User: Which surface of CutA, the divalent-cation tolerance protein from Nitrosomonas, does this antibody cover?
Target: MIETMLVITNFPDKKSALTFAQALIDKRLAACVNIMNGCTSVYRWQNNTEIADEIPIFVKTQPAHYQQVEELIVAMHPYELPEVITVPITGGLSDYLQWIIEETT
Starting antibody, heavy then light variable domain: VH: EVQLVQSGAEVKKPGESLKISCQAFGYTSDSNIIEWIRQMPGQGLEWIGLILLSIGFTNYNENFKGQATLSADKSSSTAYLQWSSLKASDTAMYFCARTISSEGYTFALGYWGQGTMVTVSS VL: DVVMTQTPLSLPVTPGEPASISCTSGQSPPHPRGRNSLHWYLQKPGQSPKLLIYKNSNRFSGVPDRFSGSGSGTDFTLKISRVEAEDVGVYFCSQYLQLPTTFGQGTKLEIK

A model of the two together, with the target as the first chain:
């Protein structure tokens, strides 16, 4: 099984999202970064219900890079507590998964 | 205990370049962010930029882009500040600093080097 | 850049008396979850700055409990309950609301 993972984070705007994505690619910490059109986030923060527009970002990478991806998110993200979660990729087109490994090695 | 040791004081002429080292000792496993700050004589603190030692990612104050270059040697836990084409107005104390480990994401600078005095005389 | 304004810039104090330093940021976080953390540093004569208070109110290791920080929004305060001679130096606030990190102008605390 080729081990690959998806790291999910949300940025407040496309400019900062694109700058972050470029840094990941330049450092070979991701094979591909998807920057979505946007989402509406509803959450509670410091006892207030907040409604915000955010830009979801999918980072396709390998588990060995998670720590460095997290470090880069924290260094570049404007939030005090940025959303950073992982989803293991449990399957896919094998040539594509292999490409993820090759582009992050 | 984390300790940052900087290279010694330098006297330079206008137009010369500068390279300051900052070597980290002690428990460094928590935070990989080194920040650089300068202090002109009798003045406050100016942020130059940061470097993420693990991957070499850099972010600069726009006022110093094109002049300052940050780099690192991960194997020796050493960060470098380079400055091209020094001017007399670049006379300052230059500090490196490191964020506190459990609060590294707060960018609170808990560990500071001793400073490197750079004098640029015309 | 976020402008940090400290008051007072000069603070002569009699030993044993309280002291208070204010720091005002020129803007609040643009995002609800944006960083709103202010840090306080002391630079004693001839020394590097040293962290006193981080994230508005947390004392760094080894900092005496006579130092306390408070504040929210754009207004932050460092208090010293009873000033001692070793507290002499320049106090800086700094924000990490957004890069570049910026510092207040400094408050010089002196013994009267």
């Amino acid at each position: 099984m080729i081990e690959t993972m998806l790291v999910i984070t949300n940025f407040p705007d496309k400019k900062s999202a694109l700058t972050f994505a470029q840094a990941l690619i330049d450092k070979r910490l991701a094979a591909c970064v998807n920057i979505m059109n946007g989402c509406t986030s509803v959450y509670r923060w410091q006892n207030n219900t907040e409604i915000a527009d955010e830009i979801p970002i999918f980072v396709k990478t390998q588990p060995a890079h998670y720590q460095q991806v997290e470090e880069l998110i924290v260094a570049m993200h404007p939030y005090e507590l940025p959303e950073v979660i992982t989803v293991p990729i449990t399957g896919g087109l094998s040539d594509y998964l292999q490409w993820i490994i090759e582009e992050t090695t | 205990e984390v300790q940052l040791v900087q290279s010694g004081a330098e006297v330079k002429k206008p137009g010369e370049s500068l390279k300051i080292s900052c070597q980290a000792f002690g428990y460094t496993s928590d935070s990989n962010i080194i920040e650089w700050i300068r202090q002109m004589p009798g003045q406050g603190l100016e942020w130059i930029g940061l470097i993420l030692l693990s991957i070499g990612f850099t972010n600069y104050n726009e006022n110093f882009k094109g002049q300052a270059t940050l780099s690192a040697d991960k194997s020796s836990s050493t960060a470098y500040l380079q400055w091209s084409s020094l001017k007399a107005s670049d006379t300052a104390m230059y500090f490196c600093a490191r964020t506190i480990s459990s609060e590294g994401y707060t960018f609170a600078l808990g560990y500071w080097g001793q400073g490197t005095m750079v004098t640029v005389s015309s | 850049d976020v402008v940090m304004t400290q008051t007072p810039l000069s603070l002569p104090v009699t030993p044993g008396e309280p002291a208070s330093i204010s720091c005002t940021s020129g803007q609040s976080p643009p995002h609800p979850r944006g960083r709103n953390s202010l840090h306080w540093y002391l630079q004693k004569p001839g020394q590097s700055p040293k962290l006193l208070i981080y994230k508005n109110s947390n004392r760094f290791s080894g900092v005496p409990d006579r130092f306390s920080g408070s504040g929210s929004g754009t207004d932050f305060t460092l208090k010293i309950s009873r000033v001692e001679a070793e507290d002499v130096g320049v106090y800086f606030c700094s924000q990490y609301l957004q890069l570049p990190t910026t510092f207040g102008q400094g408050t010089k605390l002196e013994i009267k």

Reply: It covers a helical patch plus neighbouring strands and loops. Residues are numbered sequentially along each chain. On the target's helices, heavy I55 lies against L29, Q68 and L72, with its backbone hydrogen-bonded to K27. Heavy L52 and F57 also cover L72, and heavy N32 and S54 hydrogen-bond to E71. Heavy Y105 and F107 sit on V74 and A75. The light chain takes the strands and loops: R33 forms a salt bridge with target E54 and lies against Y43, W45 and Y79, while K55 pairs with E80. All of this is computed: the structures are models, and each outcome is a predicted change in binding, not a measurement.

User: We are deciding which designs to keep. Should the mutant with heavy I55V and heavy F57A bind worse than the template, this starting design?

Reply: Yes, far worse, by prediction, so the template stays. I55 and F57 both cover target L72, and F57 also reaches A23 and M76. For the mutant, the model finds no reliable placement, so there are no new contacts to compare. One inference is that alanine leaves too little side chain over this greasy patch, but the two substitutions are not separated.

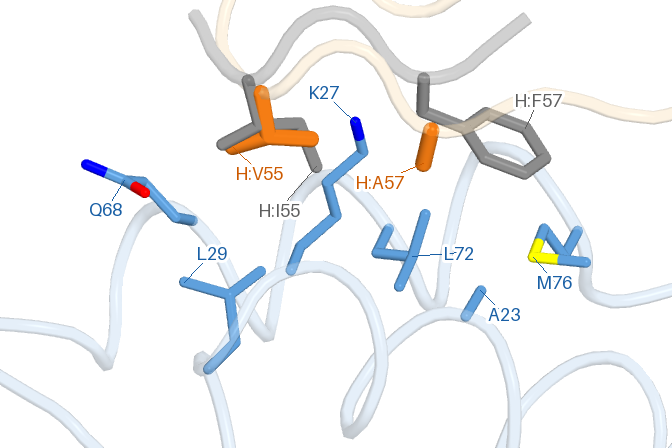
Heavy I55V and F57A, old side chains gray and new ones orange, beside target A23, K27, L29, Q68, L72 and M76 in blue. Here and below, any dashes link polar atoms that lie close in one sampled model; the description keeps to bonds found in a majority of the models.

User: What is your best estimate for light Q98E: does it strengthen, weaken or preserve binding?

Reply: It preserves it, by this estimate, and the template is unchanged. Neither Q98 nor E98 holds a steady contact with the target, which fits a flat prediction. Elsewhere, light H31 gains a hydrogen bond to target Y79 and loses its packing against P12.

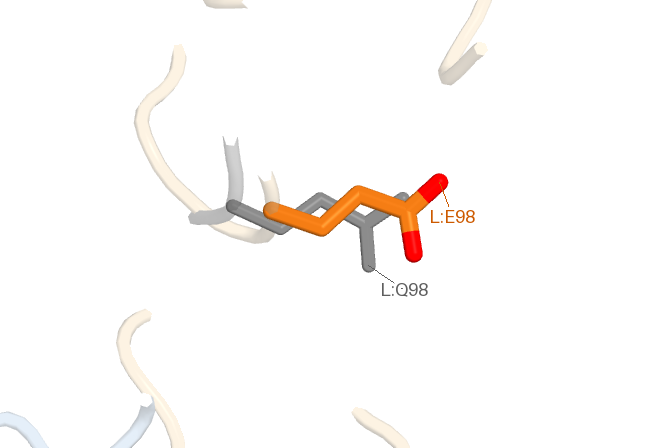
Light Q98E, with no target residue close enough to be drawn.

User: Up, down or flat: predicted binding after heavy I55L, heavy F107I and light N36S together?

Reply: Down, by a large margin, so the template stays. I55 fills the space by L29, Q68 and L72, F107 rests on A75, and N36 only grazes E80. The mutant's pose can't be trusted, so its contacts are unknown. Leucine is as greasy as isoleucine but differently shaped, and F107I gives up an aromatic ring; either might matter, and nothing here says which.

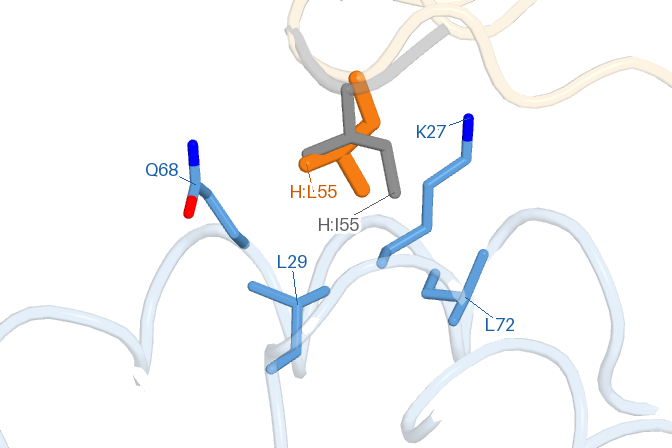
Heavy I55L beside target K27, L29, Q68 and L72.

User: Is complex formation favoured or disfavoured by heavy L52H with light G34N?

Reply: Strongly disfavoured, in the prediction, and the template is kept. L52 lies against target E71 and L72, while G34 makes only slight contact with P78, Y79 and E80. The modelled mutant has no dependable interface. A plausible reason is that histidine is more polar than leucine and suits L72 less well, though G34N may share the blame.

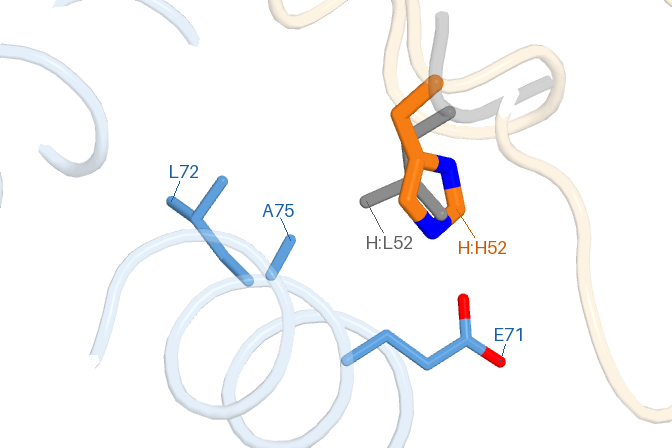
Heavy L52H beside target E71, L72 and A75.

User: Should the mutant with heavy L52V, heavy Y105G and light R35E bind worse than the template?

Reply: Yes, far worse, the prediction says; the template does not change. L52 covers E71 and L72, and Y105 covers V74. Light R35 hydrogen-bonds through its side chain to the backbone of V74 and H77, and lies on Y79. Again no trustworthy pose emerges. R35E reverses a charge and Y105G removes a whole side chain, so either could plausibly hurt, but the three substitutions can't be told apart.

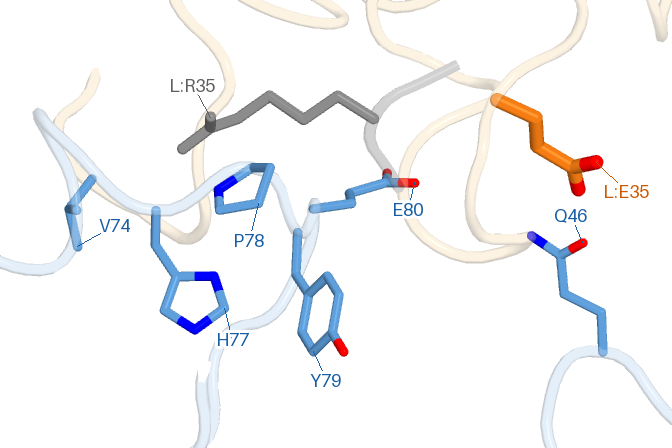
Light R35E, laid onto the earlier design's pose, beside target Q46, V74, H77, P78, Y79 and E80.

User: And light R33F: does it strengthen, weaken or preserve binding, at best estimate?

Reply: It weakens it greatly, by this estimate, and the template stands. This is a single substitution, so the predicted loss belongs to position 33. R33 lies on Y43, W45 and Y79 and forms the salt bridge with E54. Phenylalanine could still meet aromatic neighbours, but it has no charge to offer E54, which is the likely problem. The mutant's own contacts are not reliably modelled.

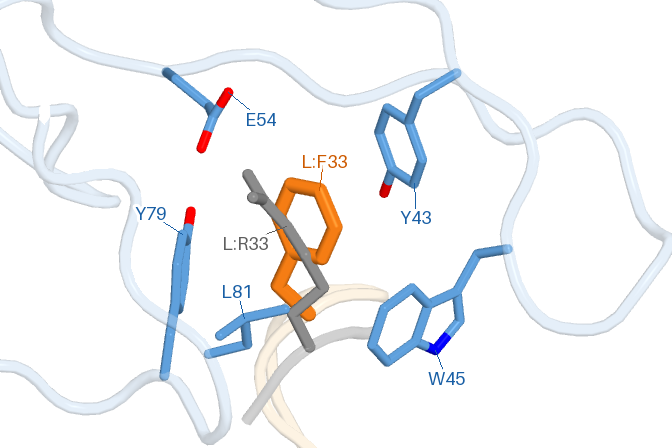
Light R33F beside target Y43, W45, E54, Y79 and L81.

User: Up, down or flat: heavy Y105R with light H31Y?

Reply: Up, by prediction, and this mutant becomes the template. Heavy Y105 touched only V74; R105 keeps that contact, adds P82 and hydrogen-bonds to the backbone of E80. Light H31 lay on P12 and Y79; Y31 keeps both, adds P78 and hydrogen-bonds to D13. The likely reason is greater reach at both sites, but the gain can't be divided between them.

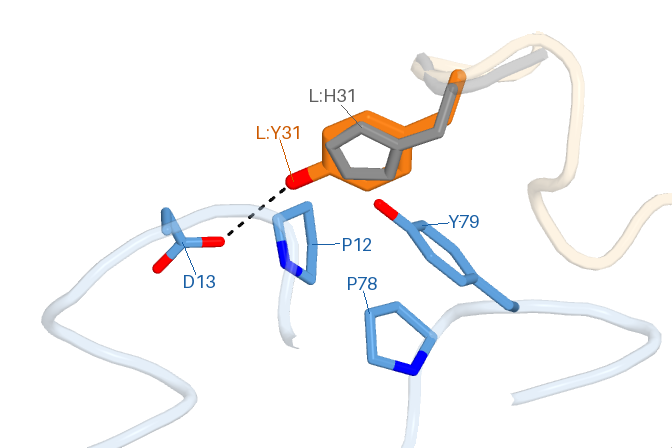
Light H31Y beside target P12, D13, P78 and Y79.

User: Is complex formation favoured or disfavoured by light P100V on this new template?

Reply: Favoured, and strongly, in the prediction; the mutant is the new template. Neither P100 nor V100 steadily touches the target, so any effect must be indirect. Light Y96 gains a hydrogen bond to the backbone of A75, and heavy I55 and F57 now pack against K27, though F57 leaves M76. Perhaps replacing rigid proline lets the loop settle differently, but the contacts don't prove it.

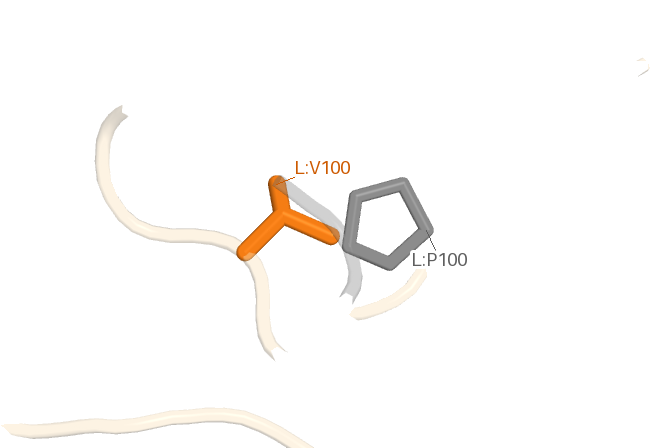
Light P100V, with no target residue close enough to be drawn.

User: Should the heavy S102I mutant bind worse than the template?

Reply: No, about the same, by prediction, so the template stays. Neither serine nor isoleucine at 102 has a steady target contact, and no other contact shifts, which is consistent with a neutral result.

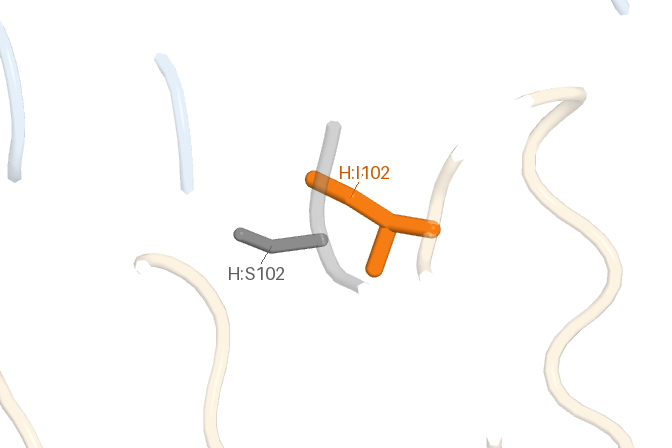
Heavy S102I, with no target residue close enough to be drawn.

User: What is your best estimate for heavy S54I with light Y96D?

Reply: The pair weakens binding, by this estimate, and the template is retained. S54 hydrogen-bonds to E71 and, through its backbone, to Q68; I54 merely brushes E71. D96 loses the bond that Y96 made to the backbone of A75. Heavy L52 and I55 also lose packing, while light Q98 gains contacts with S16 and T19. Isoleucine's side chain can't hydrogen-bond, which probably contributes, but the two substitutions remain entangled.

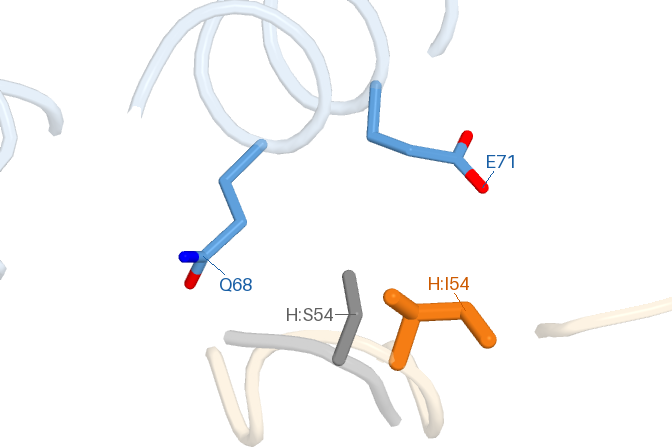
Heavy S54I beside target Q68 and E71.

User: Up, down or flat: light L99F?

Reply: Down, by a large predicted margin; the template stays. L99 lies on A75 and M76. F99 keeps both and adds L72, so its own contacts don't explain the drop. Heavy F57 does lose L72, and one inference is that the bulkier ring crowds it out.

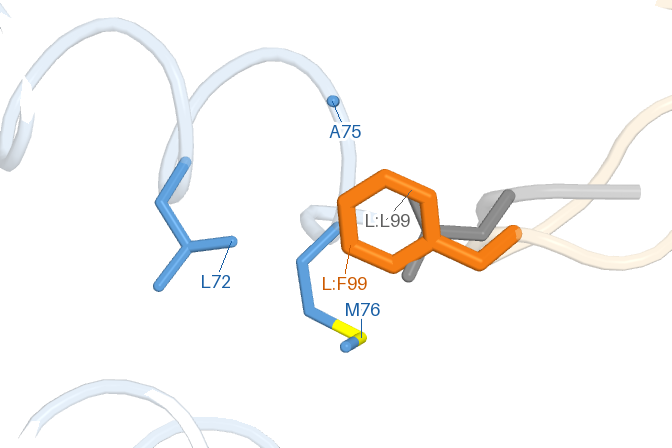
Light L99F beside target L72, A75 and M76.

User: Is complex formation favoured or disfavoured by heavy F57V, heavy S102I and light S37D together?

Reply: Favoured, in the prediction, and the mutant becomes the template. V57 gives up A23 but keeps K27 and L72, and heavy I55 gains contact with E71. Position 102 still touches nothing, and D37 loses S37's slight contact with E80. Light R35 drops its bond to the backbone of V74. Valine may suit the site by being smaller yet still greasy, but the three substitutions came together.

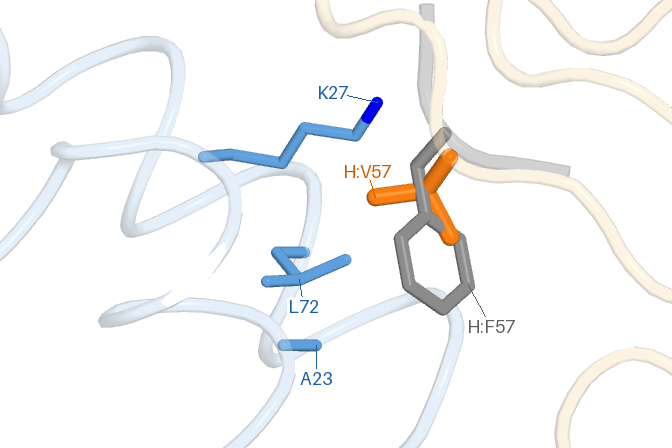
Heavy F57V beside target A23, K27 and L72.

User: Should light R33S bind worse than this template?

Reply: Yes, worse, by prediction, so the template holds. S33 keeps W45 and the backbone pairing with E80, but loses the salt bridge with E54, the hydrogen bond to Y43 and the packing on Y43 and Y79. Heavy R105 gains a salt bridge with E80, evidently not enough to compensate. Serine is short and uncharged, which probably explains the loss.

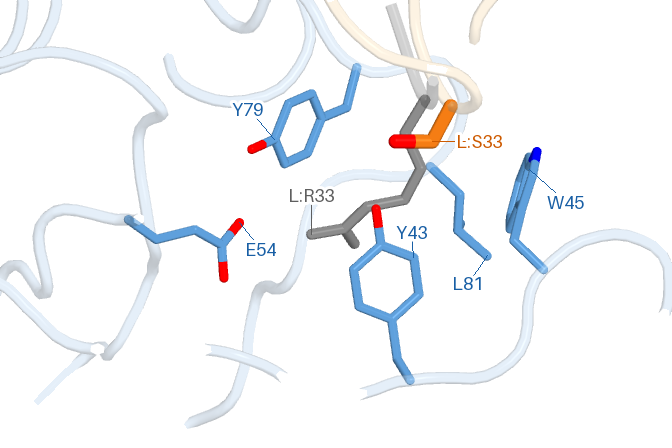
Light R33S beside target Y43, W45, E54, Y79 and L81.

User: What about heavy S31D, light Y96E and light Q98E: strengthened, weakened or preserved?

Reply: Greatly weakened, by this estimate; the template remains. E96 loses the bond to the backbone of A75. Q98 now hydrogen-bonds to S16 and the backbone of M76, and E98 loses both, keeping only P78. D31 loses S31's faint contact with E71, perhaps because like charges repel. No single substitution can be blamed.

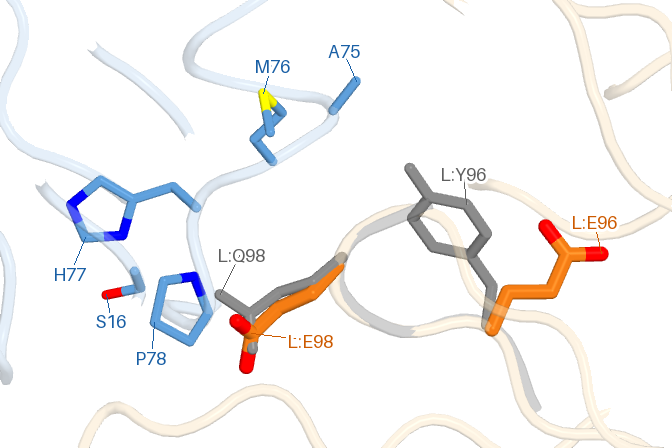
Light Y96E and Q98E beside target S16, A75, M76, H77 and P78.

User: Up, down or flat: heavy S31N with light P32V?

Reply: Down, by prediction, and the template stays. N31 gains packing on E71, and light R35 gains bonds to the backbone of V74 and H77. Against that, V32 keeps E50 but loses the backbone hydrogen bond to W45. That loss may matter, but the contacts don't clearly account for the result.

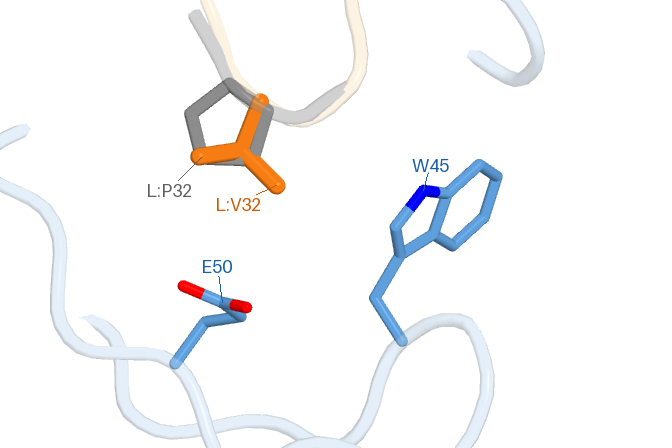
Light P32V beside target W45 and E50.

User: Is complex formation favoured or disfavoured by heavy I55Q, light Y96W and light Q98W?

Reply: Strongly disfavoured, in the prediction, so the template is kept. Q55 trades its packing on K27, L29, Q68, E71 and L72 for hydrogen bonds to K27 and Q68. W96 keeps the bond to A75 and adds packing, but W98 loses S16 and M76. Polar glutamine probably suits the greasy patch poorly, though its share of the loss is unknown.

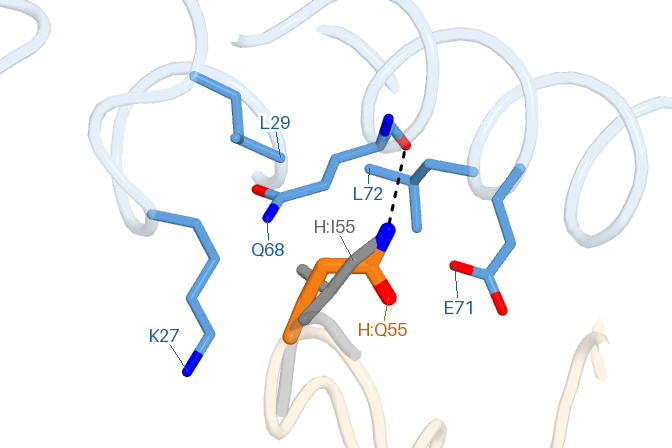
Heavy I55Q beside target K27, L29, Q68, E71 and L72.

User: Which design is best overall?

Reply: The template set by heavy F57V, heavy S102I and light S37D, which also carries heavy Y105R, light H31Y and light P100V. Its predicted binding is far better than the starting design's.
Final antibody, heavy then light: VH: EVQLVQSGAEVKKPGESLKISCQAFGYTSDSNIIEWIRQMPGQGLEWIGLILLSIGVTNYNENFKGQATLSADKSSSTAYLQWSSLKASDTAMYFCARTISIEGRTFALGYWGQGTMVTVSS VL: DVVMTQTPLSLPVTPGEPASISCTSGQSPPYPRGRNDLHWYLQKPGQSPKLLIYKNSNRFSGVPDRFSGSGSGTDFTLKISRVEAEDVGVYFCSQYLQLVTTFGQGTKLEIK

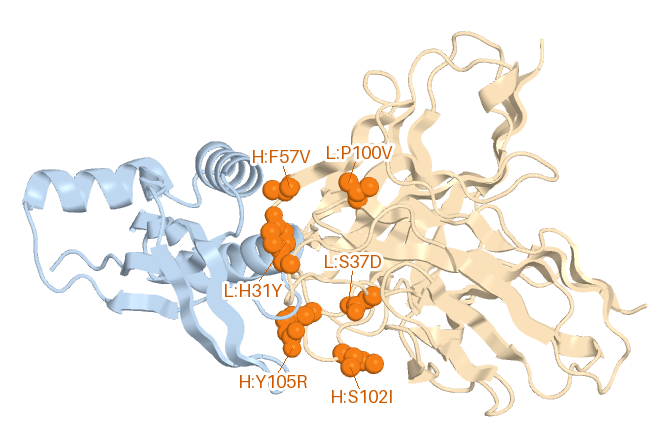
The final complex, target pale blue and antibody pale orange, with side chains that differ from the start as orange spheres.

User: So what does this target want from a binder?

Reply: The predictions most clearly favor arginine at light 33, facing E54, Y43 and W45: both single replacements lose, the greasy one and the small polar one. They also favor leucine over phenylalanine at light 99, by A75 and M76, and valine over proline at light 100, which acts without touching the target.

The rest is less certain, because substitutions came together. Over K27, L29 and L72, the predictions favor keeping isoleucine at heavy 55 and leucine at 52, with valine acceptable at 57. They favor a small hydrogen-bonding serine at heavy 54 near E71, a long arginine at heavy 105 reaching E80, and tyrosine at light 31 by P12 and Y79. At light 96 and 98, tyrosine and glutamine hydrogen-bond to the A75–M76 stretch, and every mutant that changed both lost. Avoid acids at those contact points, and avoid judging a substitution only by the contacts it adds: F99 gained one and still fell far behind.